Tuning a nanobody against a Marinomonas DUF2789 protein

The nanobody covers a mostly helical surface of the DUF2789 domain-containing protein from Marinomonas, where nonpolar side chains lie among charged and polar ones.

Target sequence: METQVHSINALFEQLGLDGTKRGIEKFVVASAPIPSHVNLWDAPIWTEAQATALKQMKADDADWSEVVDQLDVMLRA

Starting nanobody: QVKLEESGGGLVQAGGSLRLSCAASGRTDDILMMGWFRQTPGKERELVAAILWESGYTHYADSVKGRFTISRDNAKSTVYLQMNSLKPEDTAVYYCAAISIGGVGFYWGPGTQVTVSS

Here is the predicted structure of the unmutated complex.
């Protein structure tokens, strides 16, 4: 049994954000759209710590990489 | 878990229209977003359109803006893609996709072929 679930809920909690359905939807509505030419972690919506975490998760952890891609999709317009 | 089934694909002449449907079943109360991706041979899947489930906020790839419209019917847990003014470049396998709050990764449908002939 895994001790950590790699879900969008868990990603938001790792970033110190509200990981409930309502919290995720509010964040996306408030933060989208990110311009198509800007990397997810380079968008001006993150703290330095959040941006670093997202970049590391995408680069270094296959389990988190897919969830980061889900967040990217949700935030693009 | 969420299961997705697409329908509505087929062969159409350039300038024509098709409407794709994707029905979600299973744990549909956890869905955050549904959308459509497409893939041609030798390329990665690309986002076409997406809709946030609760708010109805939509976004589109630049290549389809003004031609395609995504919509949803929450009572049926179904998302639609109205594709107008189709071009041969739109030829691809179209995949329905979903993001759920507790899921790991995207949920994908089996895909439906759309072929636009000149």
């Amino acid at each position: 049994m895994e001790t950590q679930v790699h879900s969008i809920n868990a990603l938001f909690e790792q970033l110190g954000l509200d990981g409930t359905k309502r919290g995720i939807e509010k964040f996306v509505v408030a933060s989208a759209p990110i311009p198509s030419h800007v990397n997810l972690w380079d968008a001006p919506i993150w703290t330095e710590a959040q941006a670093t975490a997202l970049k590391q998760m995408k680069a270094d952890d296959a389990d988190w990489s897919e969830v980061v891609d889900q967040l990217d999709v949700m935030l693009r317009a | 878990q969420v299961k997705l089934e697409e329908s509505g694909g087929g062969l159409v002449q350039a300038g024509g229209s098709l409407r794709l449907s994707c029905a979600a079943s299973g744990r549909t109360d956890d869905i955050l977003m549904m959308g459509w991706f497409r893939q041609t041979p030798g390329k990665e899947r690309e986002l076409v359109a997406a809709i946030l489930w609760e708010s109805g906020y939509t976004h589109y790839a630049d290549s389809v803006k003004g031609r395609f419209t995504i919509s949803r019917d929450n009572a049926k847990s179904t998302v639609y893609l109205q594709m107008n003014s189709l071009k041969p470049e739109d030829t691809a396998v179209y995949y329905c996709a979903a993001i759920s709050i507790g899921g790991v990764g995207f949920y994908w449908g089996p895909g439906t072929q759309v072929t636009v002939s000149s």

Every structure and outcome here reflects a computer model's picture of the interface rather than an experiment. Each round mutates the current lead, the best nanobody so far. Numbering is sequential along each chain, with no antibody scheme, and CDR1 to CDR3 are the binding loops.

1. What does M33F/E54Y do to the starting design? Prediction: The two are about level. In CDR1, Phe33 rests on target Val73 and Met74 as methionine does. In CDR2, Tyr54 stays against target Glu25 but gives up a backbone hydrogen bond there and the salt bridge to Lys21, suggesting that this charge pair is dispensable.

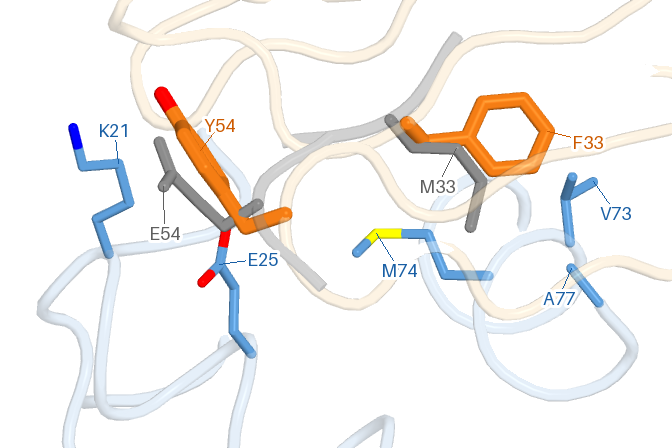
M33F/E54Y near target Lys21, Glu25, Val73 and Met74, with old side chains gray, new ones orange and target residues blue. Here and below, any dashes link polar atoms that lie close in one sampled model; the text follows the consensus of the predictions, so the two can differ.

2. How does Y57R/F106L compare? Prediction: It makes little difference. Arg57 in CDR2 gains hydrogen bonds to the target backbone at Val29 and Ala32. In CDR3, Leu106 only grazes target Gln70, losing phenylalanine's packing and backbone bond to Glu66. Gain and loss may cancel.

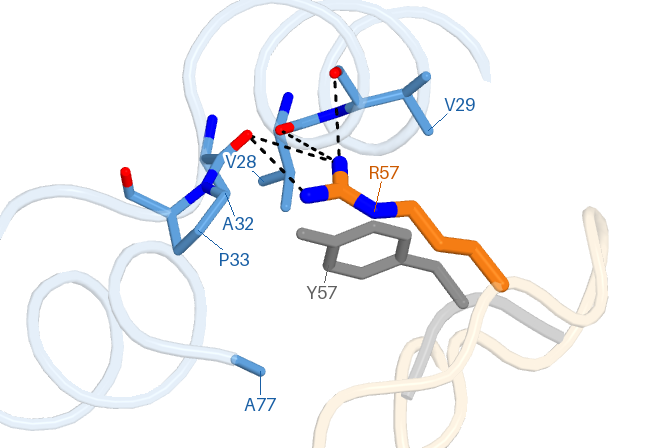
Y57R beside target Val29, Ala32 and Pro33.

3. What about M33R/F106Y? Prediction: The pair is expected to hurt. The nanobody cannot be placed reliably, leaving no new contacts to read. A charged arginine plausibly suits nonpolar target Val73 and Met74 poorly, though it is not tested alone.

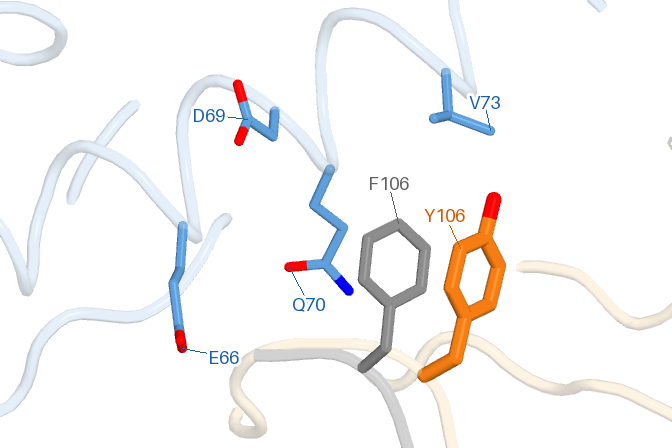
F106Y near target Glu66, Asp69, Gln70 and Val73.

4. Does G102Q/F106M change the picture? Prediction: It roughly ties, so the start remains the current lead. In CDR3, Gln102 skims the target's N-terminal region, while Met106 loses the ring's packing against Gln70 and Val73. CDR2 gains hydrogen bonds to target Glu25 but lets go of Arg76, perhaps an even trade.

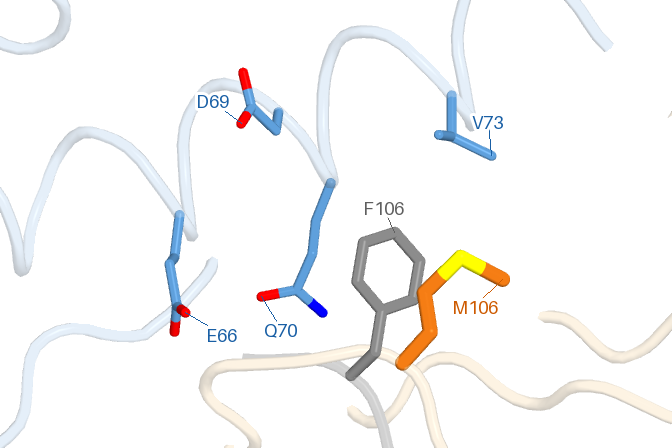
F106M near target Glu66, Gln70 and Val73.

5. Where does Y57S/I101V land? Prediction: It is superior by the score and becomes the current lead. Ser57 hydrogen-bonds to the backbone of target Ala77, which tyrosine hardly reaches. Val101 in CDR3 packs less widely than isoleucine but keeps the backbone pairing with target Asn9. Binder Leu52 gains contact with target Met74 and Ala77, so smaller side chains may allow closer seating, although the salt bridge to Lys21 goes.

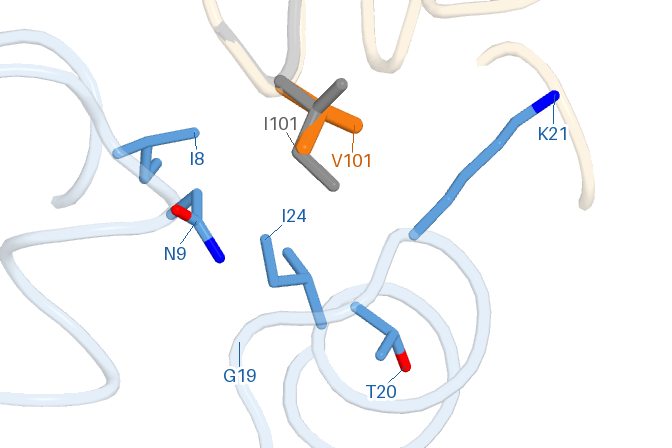
I101V among target Asn9, Thr20, Lys21 and Ile24.

6. What follows from M33L/V104P? Prediction: The mutations are expected to help, and both carry forward. Leu33 keeps methionine's nonpolar partners, target Val73 and Met74, while Pro104 in CDR3 remains peripheral. Binder Phe106 adds packing against target Asp69, but these small shifts do not clearly explain the gain.

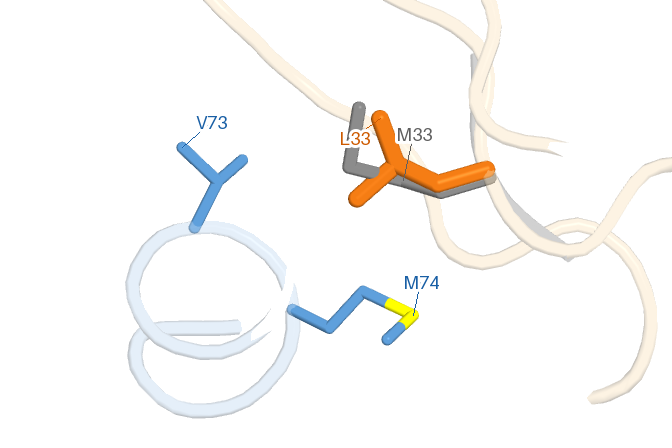
M33L beside target Val73 and Met74.

7. How does E54Y/T58K/S100P/V101Y fare? Prediction: By the score, it is inferior. Tyr101 makes hydrogen bonds to target Asn9 and Gly19 but loses valine's backbone pairing with Asn9. Tyr54 still meets target Glu25, and Lys58 and Pro100 offer little contact. Binder Leu33 loses target Val73, and Leu52 loses Met74 and Ala77, suggesting that added bulk unsettles the nonpolar fit.

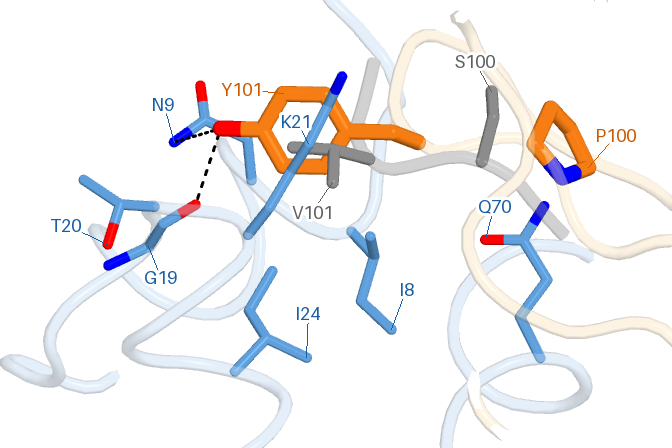
V101Y/S100P near target Ile8, Asn9, Gly19 and Lys21.

8. What is the effect of H59Y/V101S/P104Q/F106E? Prediction: It is expected to hurt greatly, and no dependable arrangement of the complex emerges. In the current lead, Phe106 lies against target Glu66 and Asp69, which could repel a glutamate. The packing of binder His59 and Val101 may suffer too.

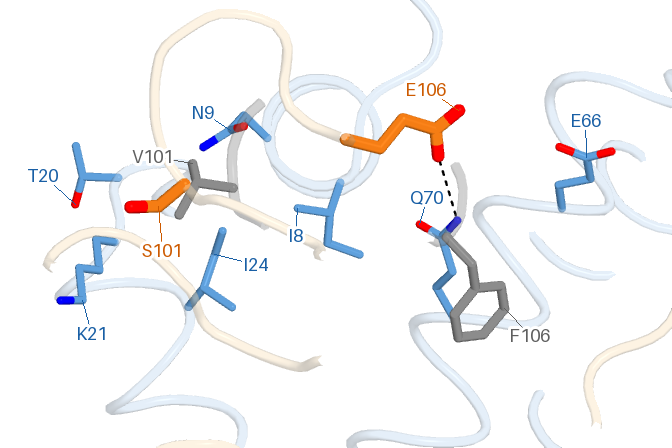
V101S/F106E with target Asn9, Lys21, Glu66 and Gln70.

9. And E54N/G102Y/P104S/F106Y? Prediction: Superior by the score, this set becomes the current lead. Asn54 keeps contact with target Glu25 while removing a negative charge beside it, which plausibly eases repulsion. Tyr102 adds packing against target Asn9 that glycine cannot offer. Ser104 stays marginal, Tyr106 retains only target Gln70, and binder Leu32 trades target Glu25 for Ile8. No single mutation can take the credit.

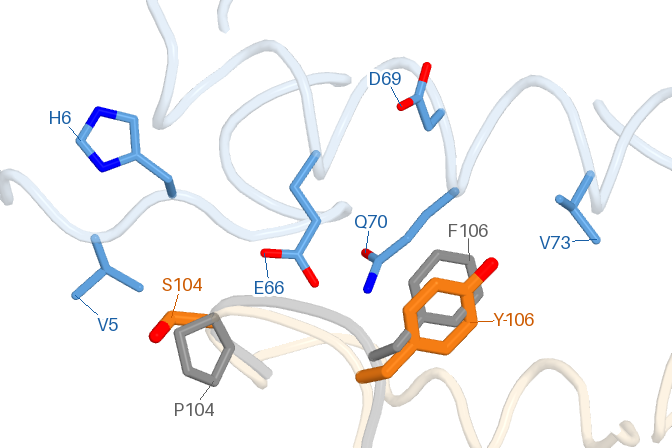
F106Y/P104S near target Val5, His6, Glu66 and Gln70.

10. What happens with L52G/Y106W? Prediction: The variant is far inferior by the score, and its placement is uncertain. Glycine removes the CDR2 side chain that spans target Val28, Met74 and Ala77, probably a costly loss of nonpolar packing. Tryptophan might also crowd target Gln70.

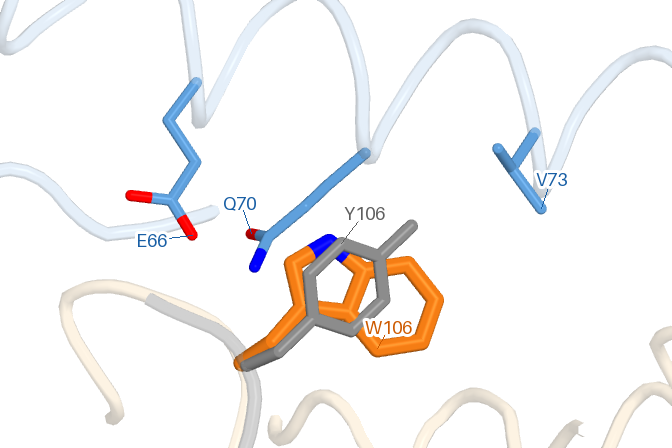
Y106W laid onto the earlier design's pose, near target Glu66, Gln70 and Val73.

11. How does L33I/V101R measure up? Prediction: It is expected to hurt badly, with no trustworthy complex to inspect. Arginine would bring length and positive charge to where valine meets target Lys21. Isoleucine branches closer to the backbone than leucine and may fit target Val73 and Met74 differently.

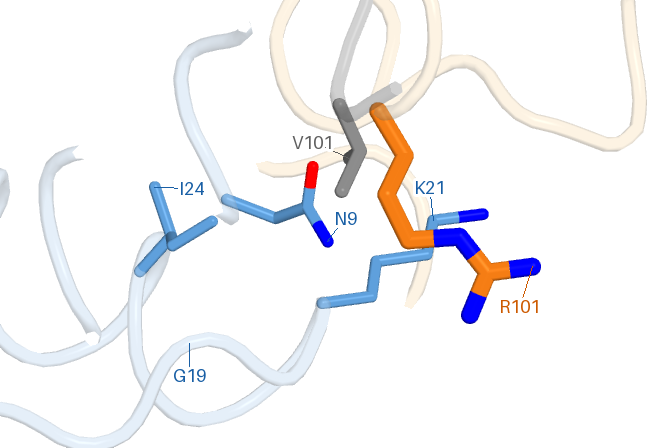
V101R near target Asn9, Gly19, Lys21 and Ile24.

12. What comes of D29Y/N54Y/S57M/G105L? Prediction: The result is inferior by the score. The larger side chains add packing against target Lys21, Val29, Ala77 and Glu66, respectively. However, the backbone bond from Gly105 to target Gln70 disappears, binder Leu33 leaves target Val73, and His59 leaves Arg76. The added contacts may displace more useful ones.

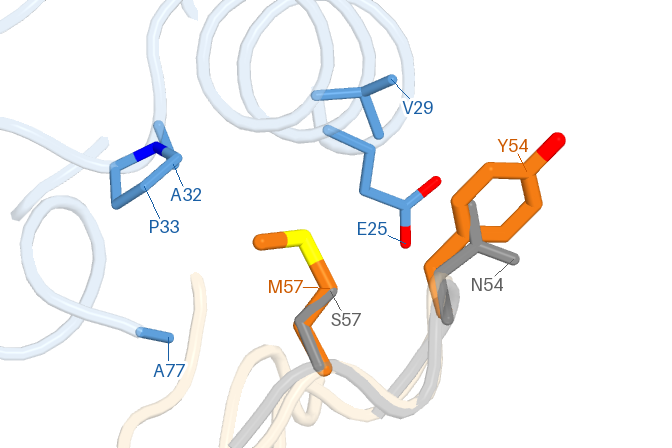
N54Y/S57M beside target Glu25, Val29 and Ala77.

13. Does I99V/S100L shift the balance? Prediction: The standing is essentially unchanged, and the current lead stays. In CDR3, the shorter Val99 keeps target Gln70 but no longer reaches Met74, and Leu100 finds no lasting partner. That contact with Met74 appears optional.

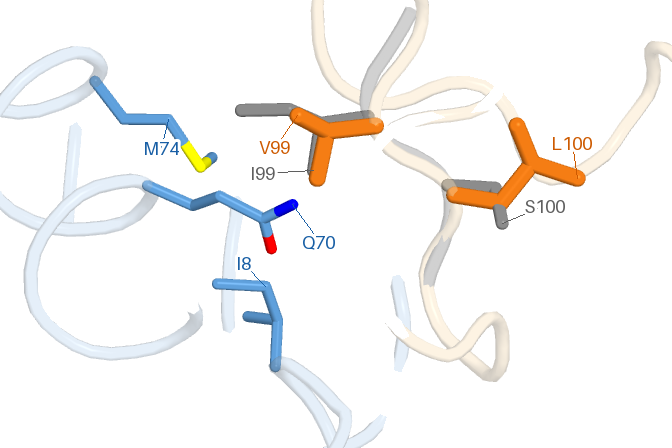
I99V/S100L near target Ile8, Gln70 and Met74.

14. What does H59E/V101H bring? Prediction: By the score it is far inferior, and the model settles on no convincing pose. Both replaced residues touch the target, His59 of CDR2 at Arg76 and Ala77, and Val101 at Asn9 and Lys21. A ring may fit poorly at 101, but the new acid could also be responsible.

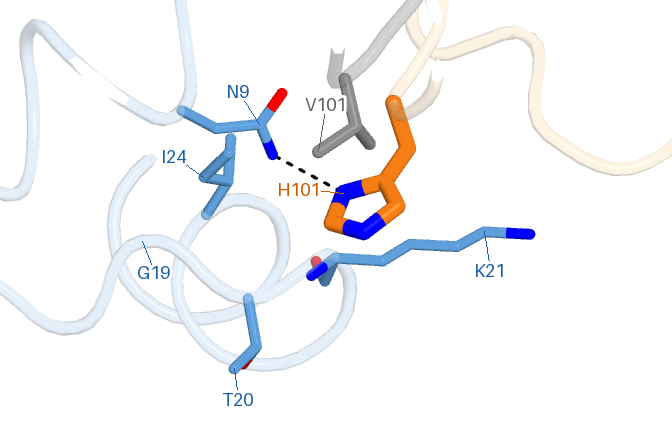
V101H among target Asn9, Thr20, Lys21 and Ile24.

15. Where does H59I/I99S stand? Prediction: It is about even with the current lead and is not kept. Ile59 holds target Ala77 but loses Arg76, while Ser99 swaps packing for a hydrogen bond to target Gln70. New contacts from binder Val101 to target Ile8 and Asn9 may offset losses elsewhere.

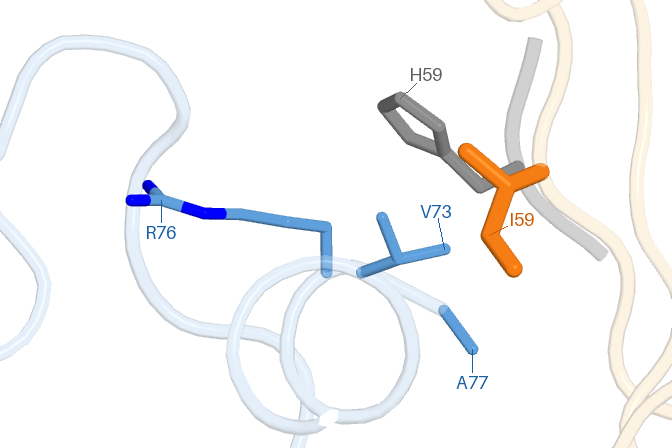
H59I beside target Val73, Arg76 and Ala77.

16. How about L32E/L52V/H59D/S104L? Prediction: This set is expected to hurt severely, and the binding geometry is unresolved. Leu32 in CDR1 nestles among target Ile8, Ile24 and Met74, where burying a charged glutamate would probably be costly. Shortening binder Leu52 and placing an acid at 59 may add to the damage.

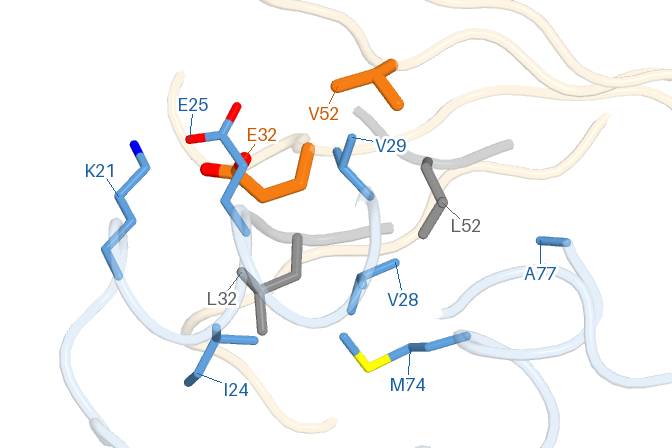
L32E/L52V near target Ile24, Glu25, Val28 and Met74.

17. What results from H59D/Y102S? Prediction: It comes out inferior by the score. Asp59 touches target Arg76 and Ala77 as histidine does, with no salt bridge to the arginine. Ser102 loses tyrosine's packing against target Asn9, although binder Val101 picks some up. Either mutation could account for the decline.

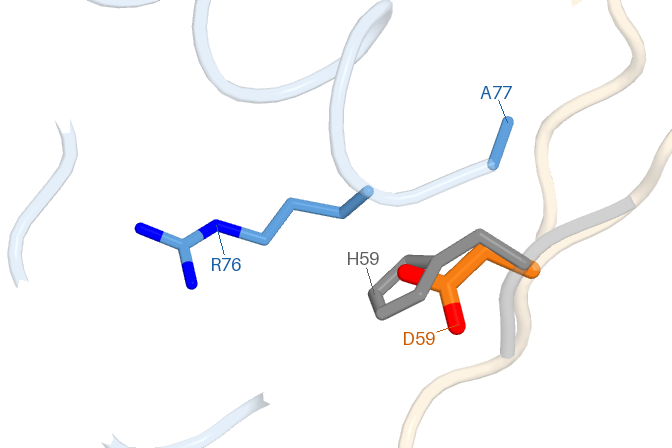
H59D beside target Arg76 and Ala77.

18. How does S55A/G105S compare? Prediction: It is expected to help and becomes the current lead. Ala55 in CDR2 only brushes target Val29, as serine does, and Ser105 in CDR3 loses glycine's backbone bond to target Gln70. Those contacts do not explain the gain. It may be indirect, since target Glu25 acquires a hydrogen bond from binder Asn54 and packing from Leu32.

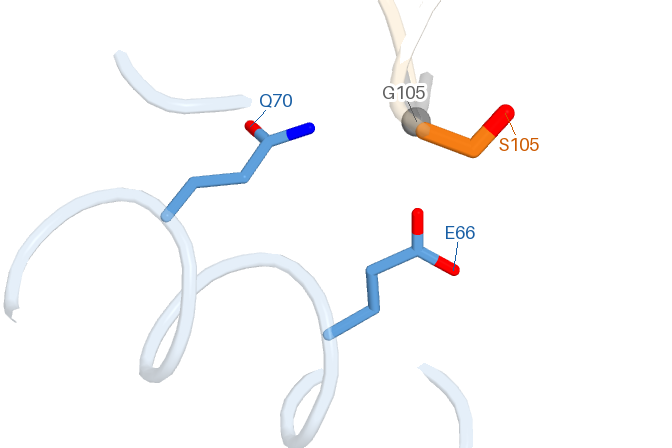
G105S near target Glu66 and Gln70.

The best design overall comes from round 18 and carries M33L/E54N/S55A/Y57S/I101V/G102Y/V104S/G105S/F106Y. It is far superior to the start by the score, and its interface is predicted with confidence.

Final nanobody: QVKLEESGGGLVQAGGSLRLSCAASGRTDDILLMGWFRQTPGKERELVAAILWNAGSTHYADSVKGRFTISRDNAKSTVYLQMNSLKPEDTAVYYCAAISVYGSSYYWGPGTQVTVSS

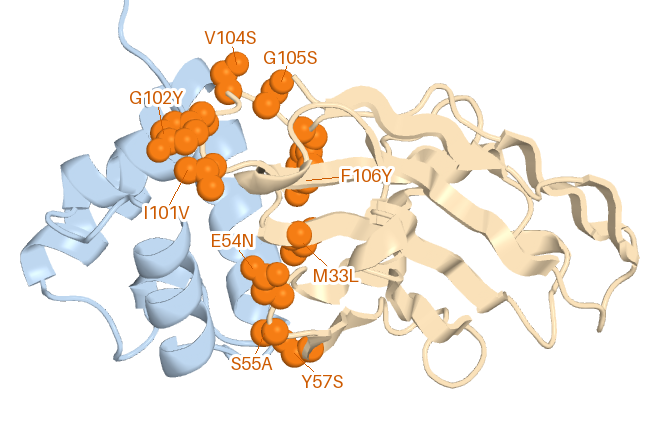
The whole final complex, with the target pale blue, the binder pale orange and side chains that differ from the start as orange spheres.

What does this target want from a binder? Since mutations always come in groups, the preferences are inferred. The predictions favor a nonpolar core, with leucines at binder positions 32, 33, 47 and 52 covering target Ile8, Ile24, Val28, Val73 and Met74. They also favor a compact valine at 101 whose backbone pairs with target Asn9.

Around that core, the favored binder has neutral Asn54 at target Glu25, His59 at Arg76 and Ala77, Tyr102 at Asn9, and a backbone bond from Asp29 to Lys21. Binder Ile99 and Tyr106 cover target Gln70, though both positions tolerate some alternatives. Small residues suit binder positions 55, 57, 104 and 105.

On the binder, the predictions argue against charge at 32 or 33, trimming Leu52, acids at 59 or 106, and bulky or polar replacements at 101. They favor preserving the nonpolar core over adding large side chains around it.